Fitting an antibody to a mixed aromatic and charged site on an RGS domain

A site that sets an aromatic ring among charged side chains poses a double problem: a binder must cover the ring with nonpolar surface while offering partners to the polar groups it shields from water. The target here, an RGS domain-containing protein from ray-finned fishes (Actinopterygii), presented such a site to an antibody Fv. All structures and effects on binding described below came from computation, and none from measurement.

Target sequence: MESENSLEVPERSGRPTPHEAQEWGRSLEALLSHHNGIQAFRSFLRSEFSEENIEFWVACQDYRATKSAAKVVPKARKIYSEYISIQAPKEINLDSQTREAITHSLAHPTMCCFNAAQRRVYSLMEKDSYPRFLKSQMYQDLIGSGQR

Starting antibody: VH: DVQLQESGPSLVKPSQTLSLTCSVTGDSISRGLWSWIRKFPGNRLEYMGYVKSTGKTYYNPSLKSRISITRDTSKNQYYLDLNSVTTEDTATYYCANLNPKYWGQGTLVTVSA VL: DIVLTQSPATLSVTPGNSVSLSCRASQSVGNFLHWYQQKSHESPRLLIKYASTRESGIPSRFRGRGRGTRFRLSINSVETEDFGMYFCQQTETRTLTFGGGTKLEIK

Structure prediction before any mutation:
Amino acid sequence: MESENSLEVPERSGRPTPHEAQEWGRSLEALLSHHNGIQAFRSFLRSEFSEENIEFWVACQDYRATKSAAKVVPKARKIYSEYISIQAPKEINLDSQTREAITHSLAHPTMCCFNAAQRRVYSLMEKDSYPRFLKSQMYQDLIGSGQR
Amino acid sequence: DVQLQESGPSLVKPSQTLSLTCSVTGDSISRGLWSWIRKFPGNRLEYMGYVKSTGKTYYNPSLKSRISITRDTSKNQYYLDLNSVTTEDTATYYCANLNPKYWGQGTLVTVSA
Amino acid sequence: DIVLTQSPATLSVTPGNSVSLSCRASQSVGNFLHWYQQKSHESPRLLIKYASTRESGIPSRFRGRGRGTRFRLSINSVETEDFGMYFCQQTETRTLTFGGGTKLEIK
């Protein structure tokens, strides 16, 4: 299979139809509600060295869905070490107040302790990356707009 | 629509700081990624670093602590400071967006005594 | 750092003939490989992004192929406006790197 820009939608999981991809253009919420949308957007963010934003967002979704109380603290600490701490491998952009609030909550993390950071990252993606994704060749090819 | 224009001195003495300005029109530097690239005599291109929409920067390790990229979003300008220059820093300097589609016209900076 | 090796360093061609330029990466860059043209006294111009996608406004005689470590830029029926320098560039890593260039010149 020939792929444009090495950006590949997995063939066996099904490529999104142009209609499905067009739905992602209605809002960032629509894009992130679909697995294929998340994967396409992650690939776009990787091309801008910003994939930490969507990876953090997804990790926070998983964190809030945690059913086992025994897993809450380990997951919270993993998210912190990967995305929050200064010089983390996938450090997201946070103001000092938000980072400090998360740091203080680590001893007894609540299910909402990352919510402010998640909203900040969502807002960043919505105002910056998402509009560029909609204009990207990758997205335009998915919706079939390359036709003249 | 997006245009970038470098400005700054064309001659810098060794050991001084090379300081350049990139003025951007047609897009906001508060979005996307904005970079500096230089071309040495002999046509070798070097990617120097970028500033992200968040203000975070990345610098080529070959430039270590000599480089600083900053910005002023109210003027829609971003800046290059390269400290402790030597004659080996003589090059044409370009501002550009990331993966760059849009390049400035370039400015030659000569480092000589 | 990922080293990009371009060959040949200089390629002389008569207009109307076709050419192929090579770029080899020291390690896999997937398809995060891009091609630029730079004519004398001009800024670089993006031709091909992500190995094979032509940038808007680039003539169809320019074609890119490759993946991983080996890439080629083909120019079918070279025109006089095509002479100049050609660079490959990778964006797989944050330390972006360029190839040393190929000079395309009139024979």
């Amino acid at each position: 299979m020939e792929s444009e820009n090495s950006l590949e939608v997995p063939e066996r999981s099904g490529r999104p139809t142009p209609h499905e991809a067009q739905e992602w253009g209605r809002s960032l919420e629509a894009l992130l509600s679909h697995h294929n949308g998340i994967q396409a957007f992650r690939s776009f963010l990787r091309s801008e060295f910003s994939e930490e934003n969507i990876e953090f967002w997804v990790a926070c979704q998983d964190y809030r869905a945690t059913k086992s109380a025994a897993k809450v603290v380990p997951k919270a600490r993993k998210i912190y070490s990967e995305y929050i701490s200064i010089q983390a491998p996938k450090e997201i952009n946070l103001d000092s107040q938000t980072r400090e609030a998360i740091t203080h909550s680590l001893a007894h993390p609540t299910m909402c302790c990352f919510n402010a950071a998640q909203r900040r990252v969502y807002s960043l993606m919505e105002k910056d990356s998402y509009p560029r994704f909609l204009k990207s060749q990758m997205y335009q090819d998915l919706i079939g707009s390359g036709q003249r | 629509d997006v245009q970038l224009q470098e400005s700054g001195p064309s001659l810098v003495k060794p050991s001084q700081t090379l300081s350049l300005t990139c003025s951007v029109t047609g897009d906001s530097i508060s979005r996307g990624l904005w970079s500096w690239i230089r071309k040495f005599p002999g046509n070798r291109l070097e990617y120097m670093g970028y500033v992200k929409s968040t203000g975070k920067t990345y610098y080529n390790p070959s430039l270590k602590s000599r480089i600083s990229i900053t910005r002023d979003t109210s003027k829609n300008q971003y800046y290059l400071d390269l400290n402790s220059v030597t004659t080996e820093d003589t090059a044409t300097y370009y501002c550009a967006n990331l993966n760059p589609k849009y390049w400035g016209q370039g400015t030659l900076v000569t480092v000589s005594a | 750092d990922i080293v990009l090796t371009q060959s040949p360093a200089t390629l002389s061609v008569t207009p109307g003939n076709s050419v192929s330029l090579s770029c080899r990466a020291s390690q896999s860059v997937g398809n995060f490989l891009h091609w630029y043209q730079q004519k004398s006294h001009e800024s670089p111009r993006l031709l091909i992004k992500y190995a094979s996608t032509r940038e808007s406004g680039i003539p169809s005689r320019f074609r890119g192929r490759g993946r991983g470590t080996r890439f080629r830029l083909s120019i079918n029926s070279v025109e006089t406006e095509d002479f100049g320098m050609y660079f490959c560039q990778q964006t797989e890593t944050r330390t972006l790197t360029f190839g040393g260039g190929t000079k395309l010149e009139i024979k």

Residues are numbered sequentially along each chain, not by an antibody convention. On the target, Phe49 lay in a loop flanked by the helical residues Arg46, Ser47, Glu48, Ser50 and Glu52, and the site extended to Asn93, Leu124, Asp128 and Gln137. Each round mutated the best design so far, called the parent, and was compared with it.

1. Heavy-chain L98A shortened a CDR-H3 leucine that rested against target Glu48 and Phe49. The mutation was predicted to weaken binding greatly, and it was discarded. No reliable complex could be modelled for the variant. Alanine probably fell short of the ring and left a gap where leucine had supplied nonpolar surface.

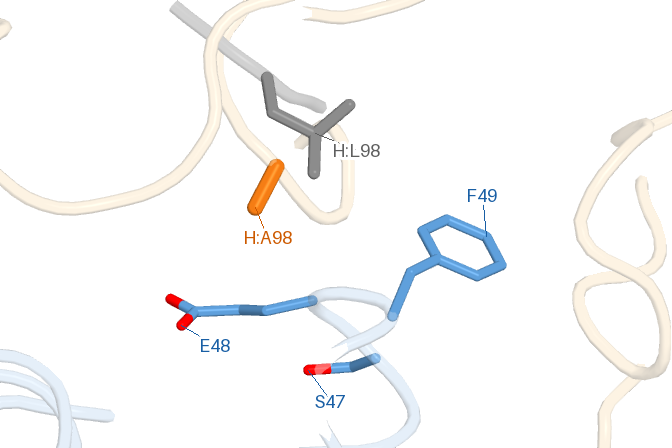
Heavy-chain L98A is shown with the old side chain in gray, the new one in orange, and target Ser47, Glu48 and Phe49 in blue. Dashes in these pictures mark polar contacts in a single prediction; the text counts only contacts that most of the models share.

2. Light-chain N31R placed a long, positive side chain in CDR-L1, where the asparagine had no steady contact with the target. It was predicted to be harmless but of no benefit, so the parent stood. Arginine found no lasting partner either, and neighbouring light-chain Phe32 lost its contact with target Ser47. The position seemed to lie outside the working interface.

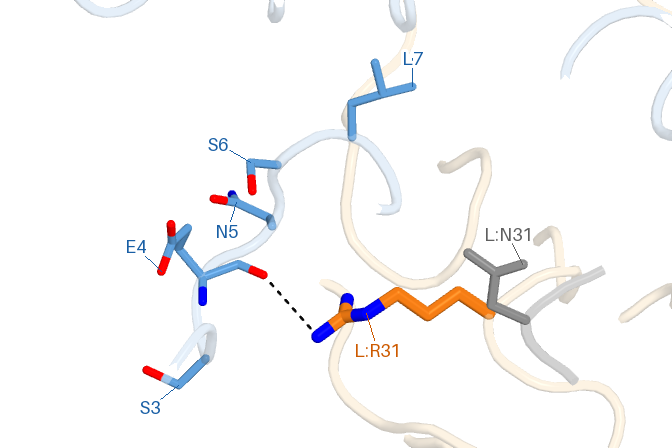
Light-chain N31R is shown with the target stretch from Ser3 to Leu7.

3. Light-chain Y50D exchanged a CDR-L2 tyrosine, which only grazed target Ser47, for aspartate. The variant was predicted to bind far worse and was dropped. Its placement on the target was uncertain, and so faint an original contact did not explain the loss. The ring may have supported nearby loops, or a negative charge may have been unwelcome near this acid-rich site.

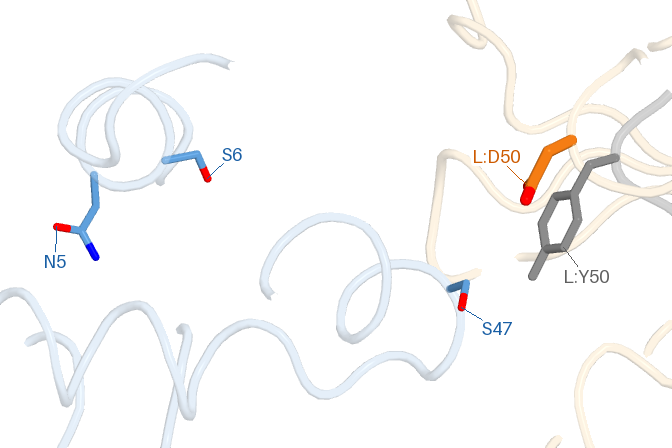
Light-chain Y50D is shown with target Asn5, Ser6 and Ser47.

4. Light-chain F32Y+E92D altered two neighbours of target Arg46. In CDR-L1, Phe32 lay against target Arg46 and Ser47, while in CDR-L3, Glu92 formed a salt bridge with the same arginine. Together the mutations were predicted to strengthen binding greatly, and the variant became the parent. Tyrosine kept the packing and aspartate kept the salt bridge, so the contacts offered no clear explanation. A shorter acid may have lost less freedom on pairing, and a hydroxyl may have suited the polar surroundings, but neither mutation was tested alone.

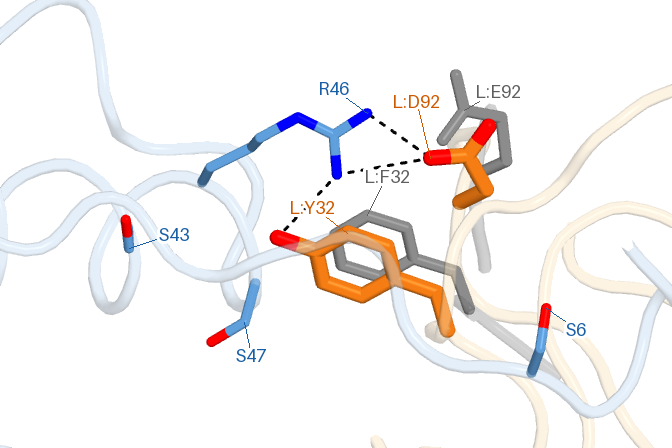
Light-chain F32Y+E92D is shown with target Ser6, Ser43, Arg46 and Ser47.

5. Heavy-chain N99Q added a methylene group to a CDR-H3 residue in marginal contact with target Ser47. This was predicted to improve binding and was carried forward. Glutamine made no persistent contact with the target, which suggested an indirect benefit, perhaps through the shape of the loop bearing heavy-chain Leu98.

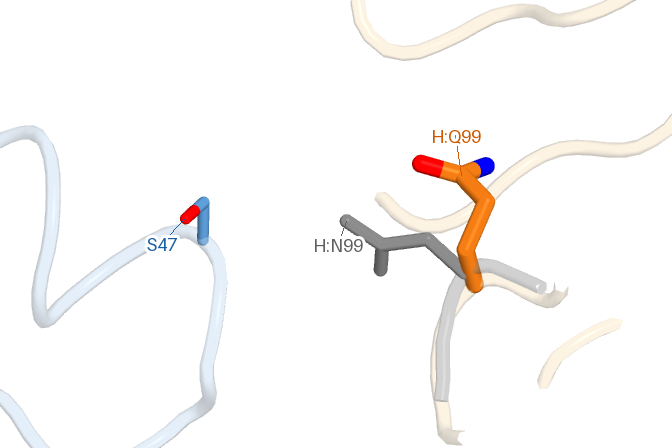
Heavy-chain N99Q is shown beside target Ser47.

6. Light-chain R94W replaced a CDR-L3 arginine that both lay against target Phe49 and hydrogen-bonded to its backbone. The resulting antibody was predicted to bind much more weakly, and the parent was retained. No dependable bound arrangement emerged. Arginine combines a flexible hydrocarbon stem with a hydrogen-bonding tip, and the rigid indole probably could not do both jobs in the same space.

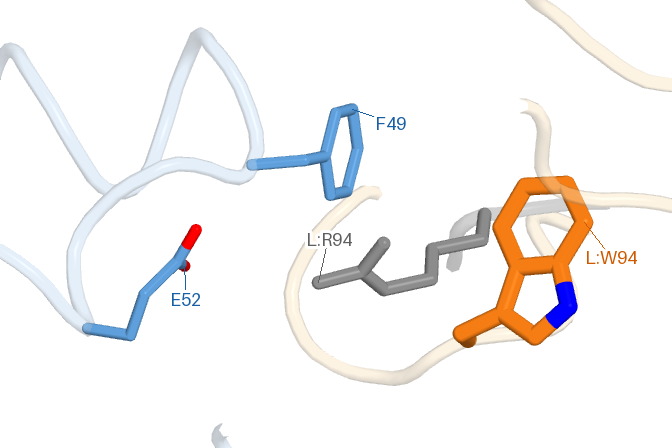
Light-chain R94W is shown with target Phe49 and Glu52.

7. Heavy-chain Y50R put arginine in place of a CDR-H2 tyrosine that packed against target Phe49. Predicted to be very harmful, the mutation was rejected. The complex was too uncertain for new contacts to be assigned. A likely cause was the exchange of a broad aromatic surface for a charge that would be costly to bury beside the phenyl ring.

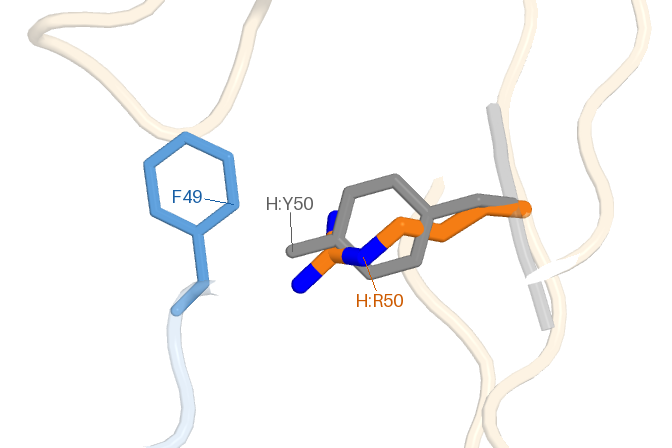
Heavy-chain Y50R is shown with target Phe49, the variant being superimposed on the parent's pose.

8. Heavy-chain G32P + light-chain D92K changed both chains at once. The CDR-H1 glycine had hydrogen-bonded through its backbone to target Asp128, and the CDR-L3 aspartate had held target Arg46 by a salt bridge and a backbone hydrogen bond. The pair was predicted to impair binding severely and was not kept. The antibody shifted on the target. Proline lay against target Glu48 and Arg132 without the bond to Asp128, and lysine retained only the backbone bond to Arg46. Light-chain Thr91 gained a backbone bond to target Arg46 and packing on Phe49, whereas heavy-chain Thr54, heavy-chain Leu98 and light-chain Lys49 lost touch with target Asn93, Glu48 and Gln137, respectively. Proline lacks a backbone amide hydrogen and lysine would repel arginine, so either or both could have been responsible.

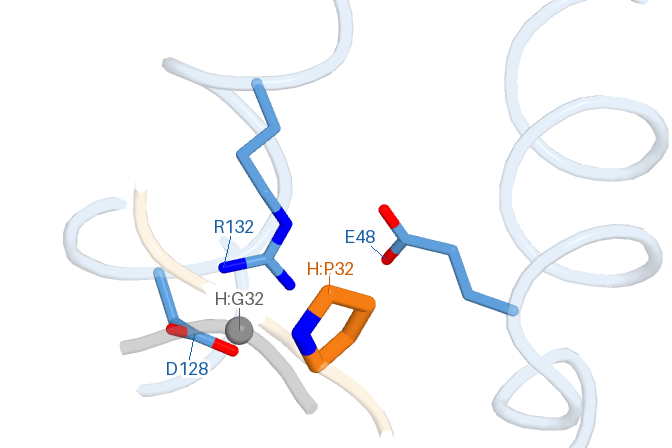
Heavy-chain G32P is shown with target Glu48, Asp128 and Arg132.

9. Heavy-chain K52R conserved the charge of a CDR-H2 lysine that formed a salt bridge with target Glu52 and a hydrogen bond to the backbone of Phe49. It was predicted to weaken binding, and lysine stayed. Arginine bonded to the backbones of target Glu48 and Phe49, but the salt bridge disappeared, as did the packing of heavy-chain Tyr50 on Phe49. The larger guanidinium group apparently could not sit where the compact amine had.

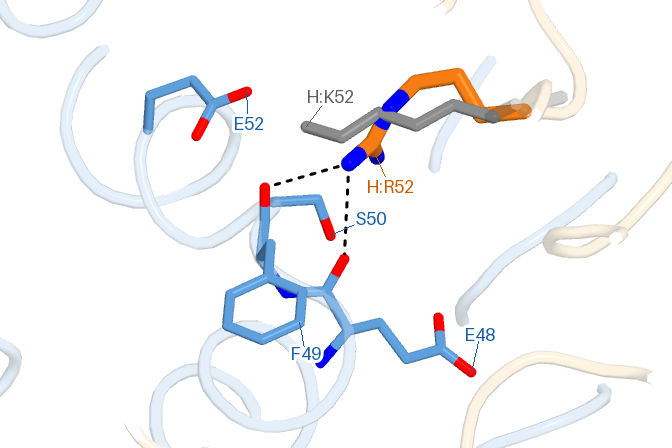
Heavy-chain K52R is shown with target Glu48, Phe49, Ser50 and Glu52.

10. Light-chain T91S removed a methyl group from a CDR-L3 residue that lightly brushed target Arg46 and Phe49. The variant was predicted to bind more tightly and replaced the parent. Serine touched the same residues just as faintly, leaving the gain unexplained by contacts. The smaller side chain may have eased crowding within the loop.

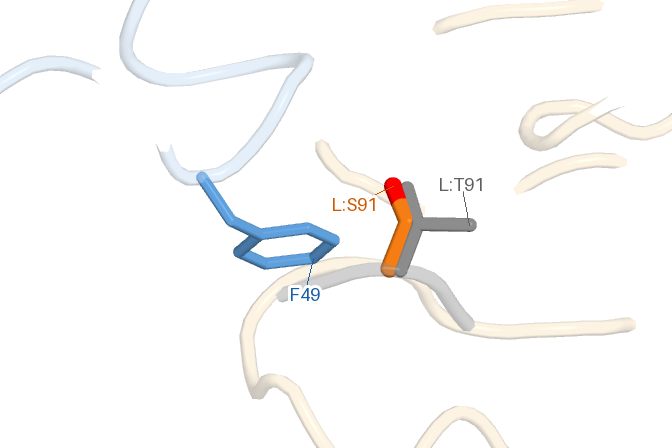
Light-chain T91S is shown beside target Phe49.

11. Heavy-chain T54L + light-chain R54T changed a CDR-H2 threonine seated against target Asn93 and Leu124, together with a CDR-L2 arginine that scarcely reached target Gln147. The combination was predicted to bind much worse and was set aside. Leucine kept the same neighbours, while the new light-chain threonine had no steady target partner. Heavy-chain Arg31 gained contact with target Asp128 and light-chain Tyr32 with target Leu7, but light-chain Lys49 parted from target Gln137. These changes did not readily account for so large a loss. Leucine may have fitted poorly beside the polar asparagine, or CDR-L2 may have been disturbed; the effects could not be separated.

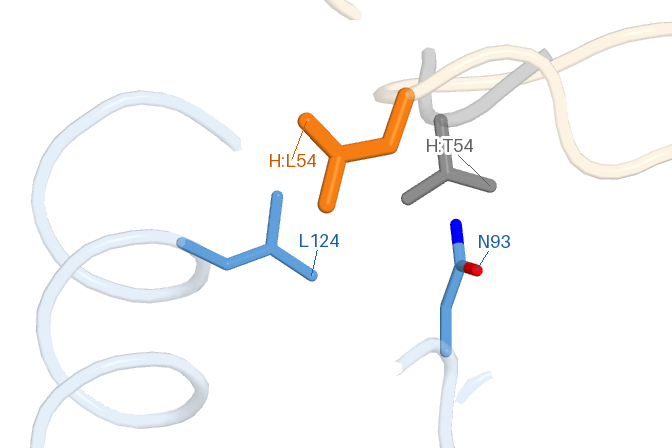
Heavy-chain T54L is shown with target Asn93 and Leu124.

12. Heavy-chain S53K substituted lysine for a CDR-H2 serine hydrogen-bonded to target Asp128. It was predicted to impair binding sharply, leaving the parent in place. The variant could not be positioned with confidence. Although lysine complements aspartate in charge, it was probably too long for a space that serine already spanned.

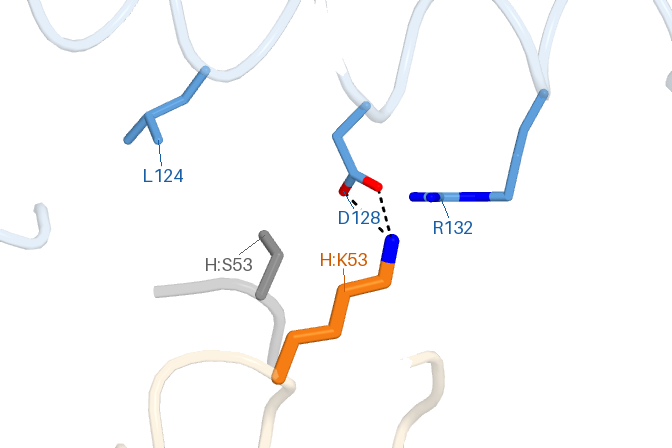
Heavy-chain S53K is shown with target Leu124, Asp128 and Arg132.

13. Light-chain L96I moved the branch point of a CDR-L3 side chain that lay against target Phe49. Predicted binding was essentially unchanged, and leucine was retained. Isoleucine contacted the same residue, suggesting that nonpolar bulk of this size was sufficient in either shape.

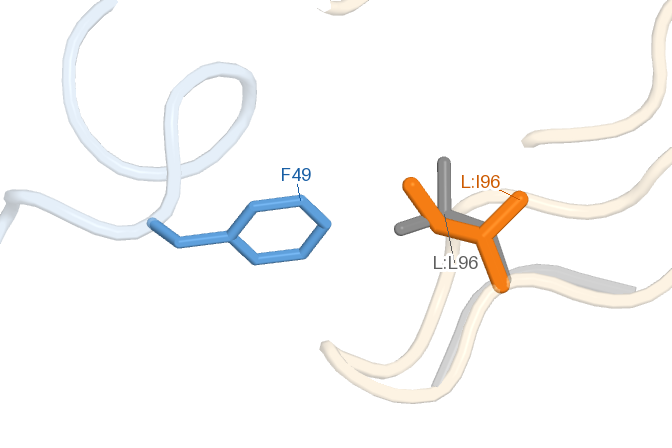
Light-chain L96I is shown beside target Phe49.

14. Heavy-chain Y58H replaced a CDR-H2 tyrosine that had no consistent target contact. The mutation was predicted to be neither helpful nor harmful and was not adopted. Histidine also stayed clear of the target, which probably explained the tolerance.

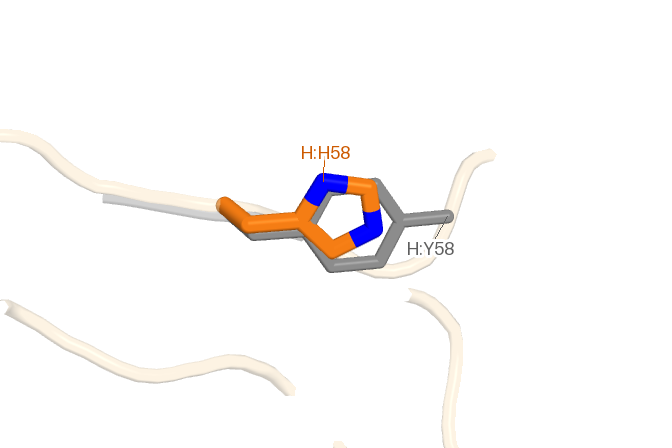
Heavy-chain Y58H is shown with no target residue near enough to be drawn.

The best design was the one from round 10, carrying heavy-chain N99Q and light-chain F32Y+T91S+E92D. It was predicted to bind far better than the starting antibody, and its interface was modelled with confidence.

Final antibody: VH: DVQLQESGPSLVKPSQTLSLTCSVTGDSISRGLWSWIRKFPGNRLEYMGYVKSTGKTYYNPSLKSRISITRDTSKNQYYLDLNSVTTEDTATYYCANLQPKYWGQGTLVTVSA VL: DIVLTQSPATLSVTPGNSVSLSCRASQSVGNYLHWYQQKSHESPRLLIKYASTRESGIPSRFRGRGRGTRFRLSINSVETEDFGMYFCQQSDTRTLTFGGGTKLEIK

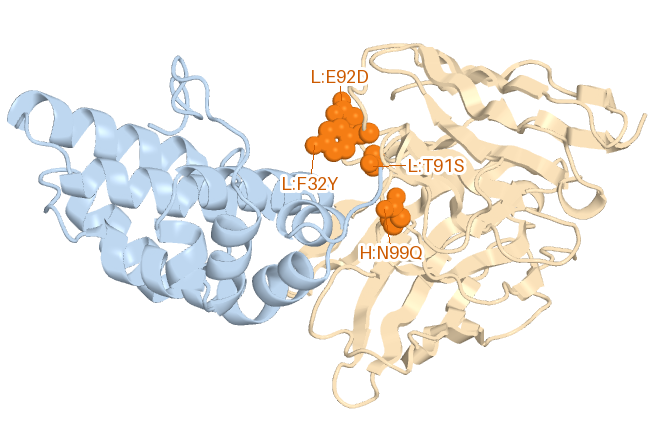
The whole final complex is shown with the target in pale blue, the antibody in pale orange, and the side chains that differ from the start as orange spheres.

The predictions favored a binder that surrounded target Phe49 with nonpolar surface: an aromatic ring at heavy-chain 50, leucine at heavy-chain 98, and leucine or isoleucine at light-chain 96. The backbone of that phenylalanine was best served by light-chain Arg94 and heavy-chain Lys52, the latter also pairing with target Glu52. Target Asp128 was suited by small hydrogen-bonding partners, namely heavy-chain Ser53 and the backbone of heavy-chain Gly32. At target Arg46, the favored combination was light-chain Tyr32 for packing and Asp92 for charge. At the margins, glutamine at heavy-chain 99 and serine at light-chain 91 were preferred, and light-chain Tyr50 was worth keeping despite its slight contact.

The predictions disfavored shrinking heavy-chain Leu98, putting the tested charges in place of either chain's Tyr50, and enlarging the hydrogen-bonding residues at heavy-chain 52 and 53 or light-chain 94, even where the new charge or ring looked complementary. Proline at heavy-chain 32 with lysine at light-chain 92, and leucine at heavy-chain 54 with threonine at light-chain 54, were disfavored as pairs. Every predicted gain came from conservative mutations that left the contacts around target Phe49 intact.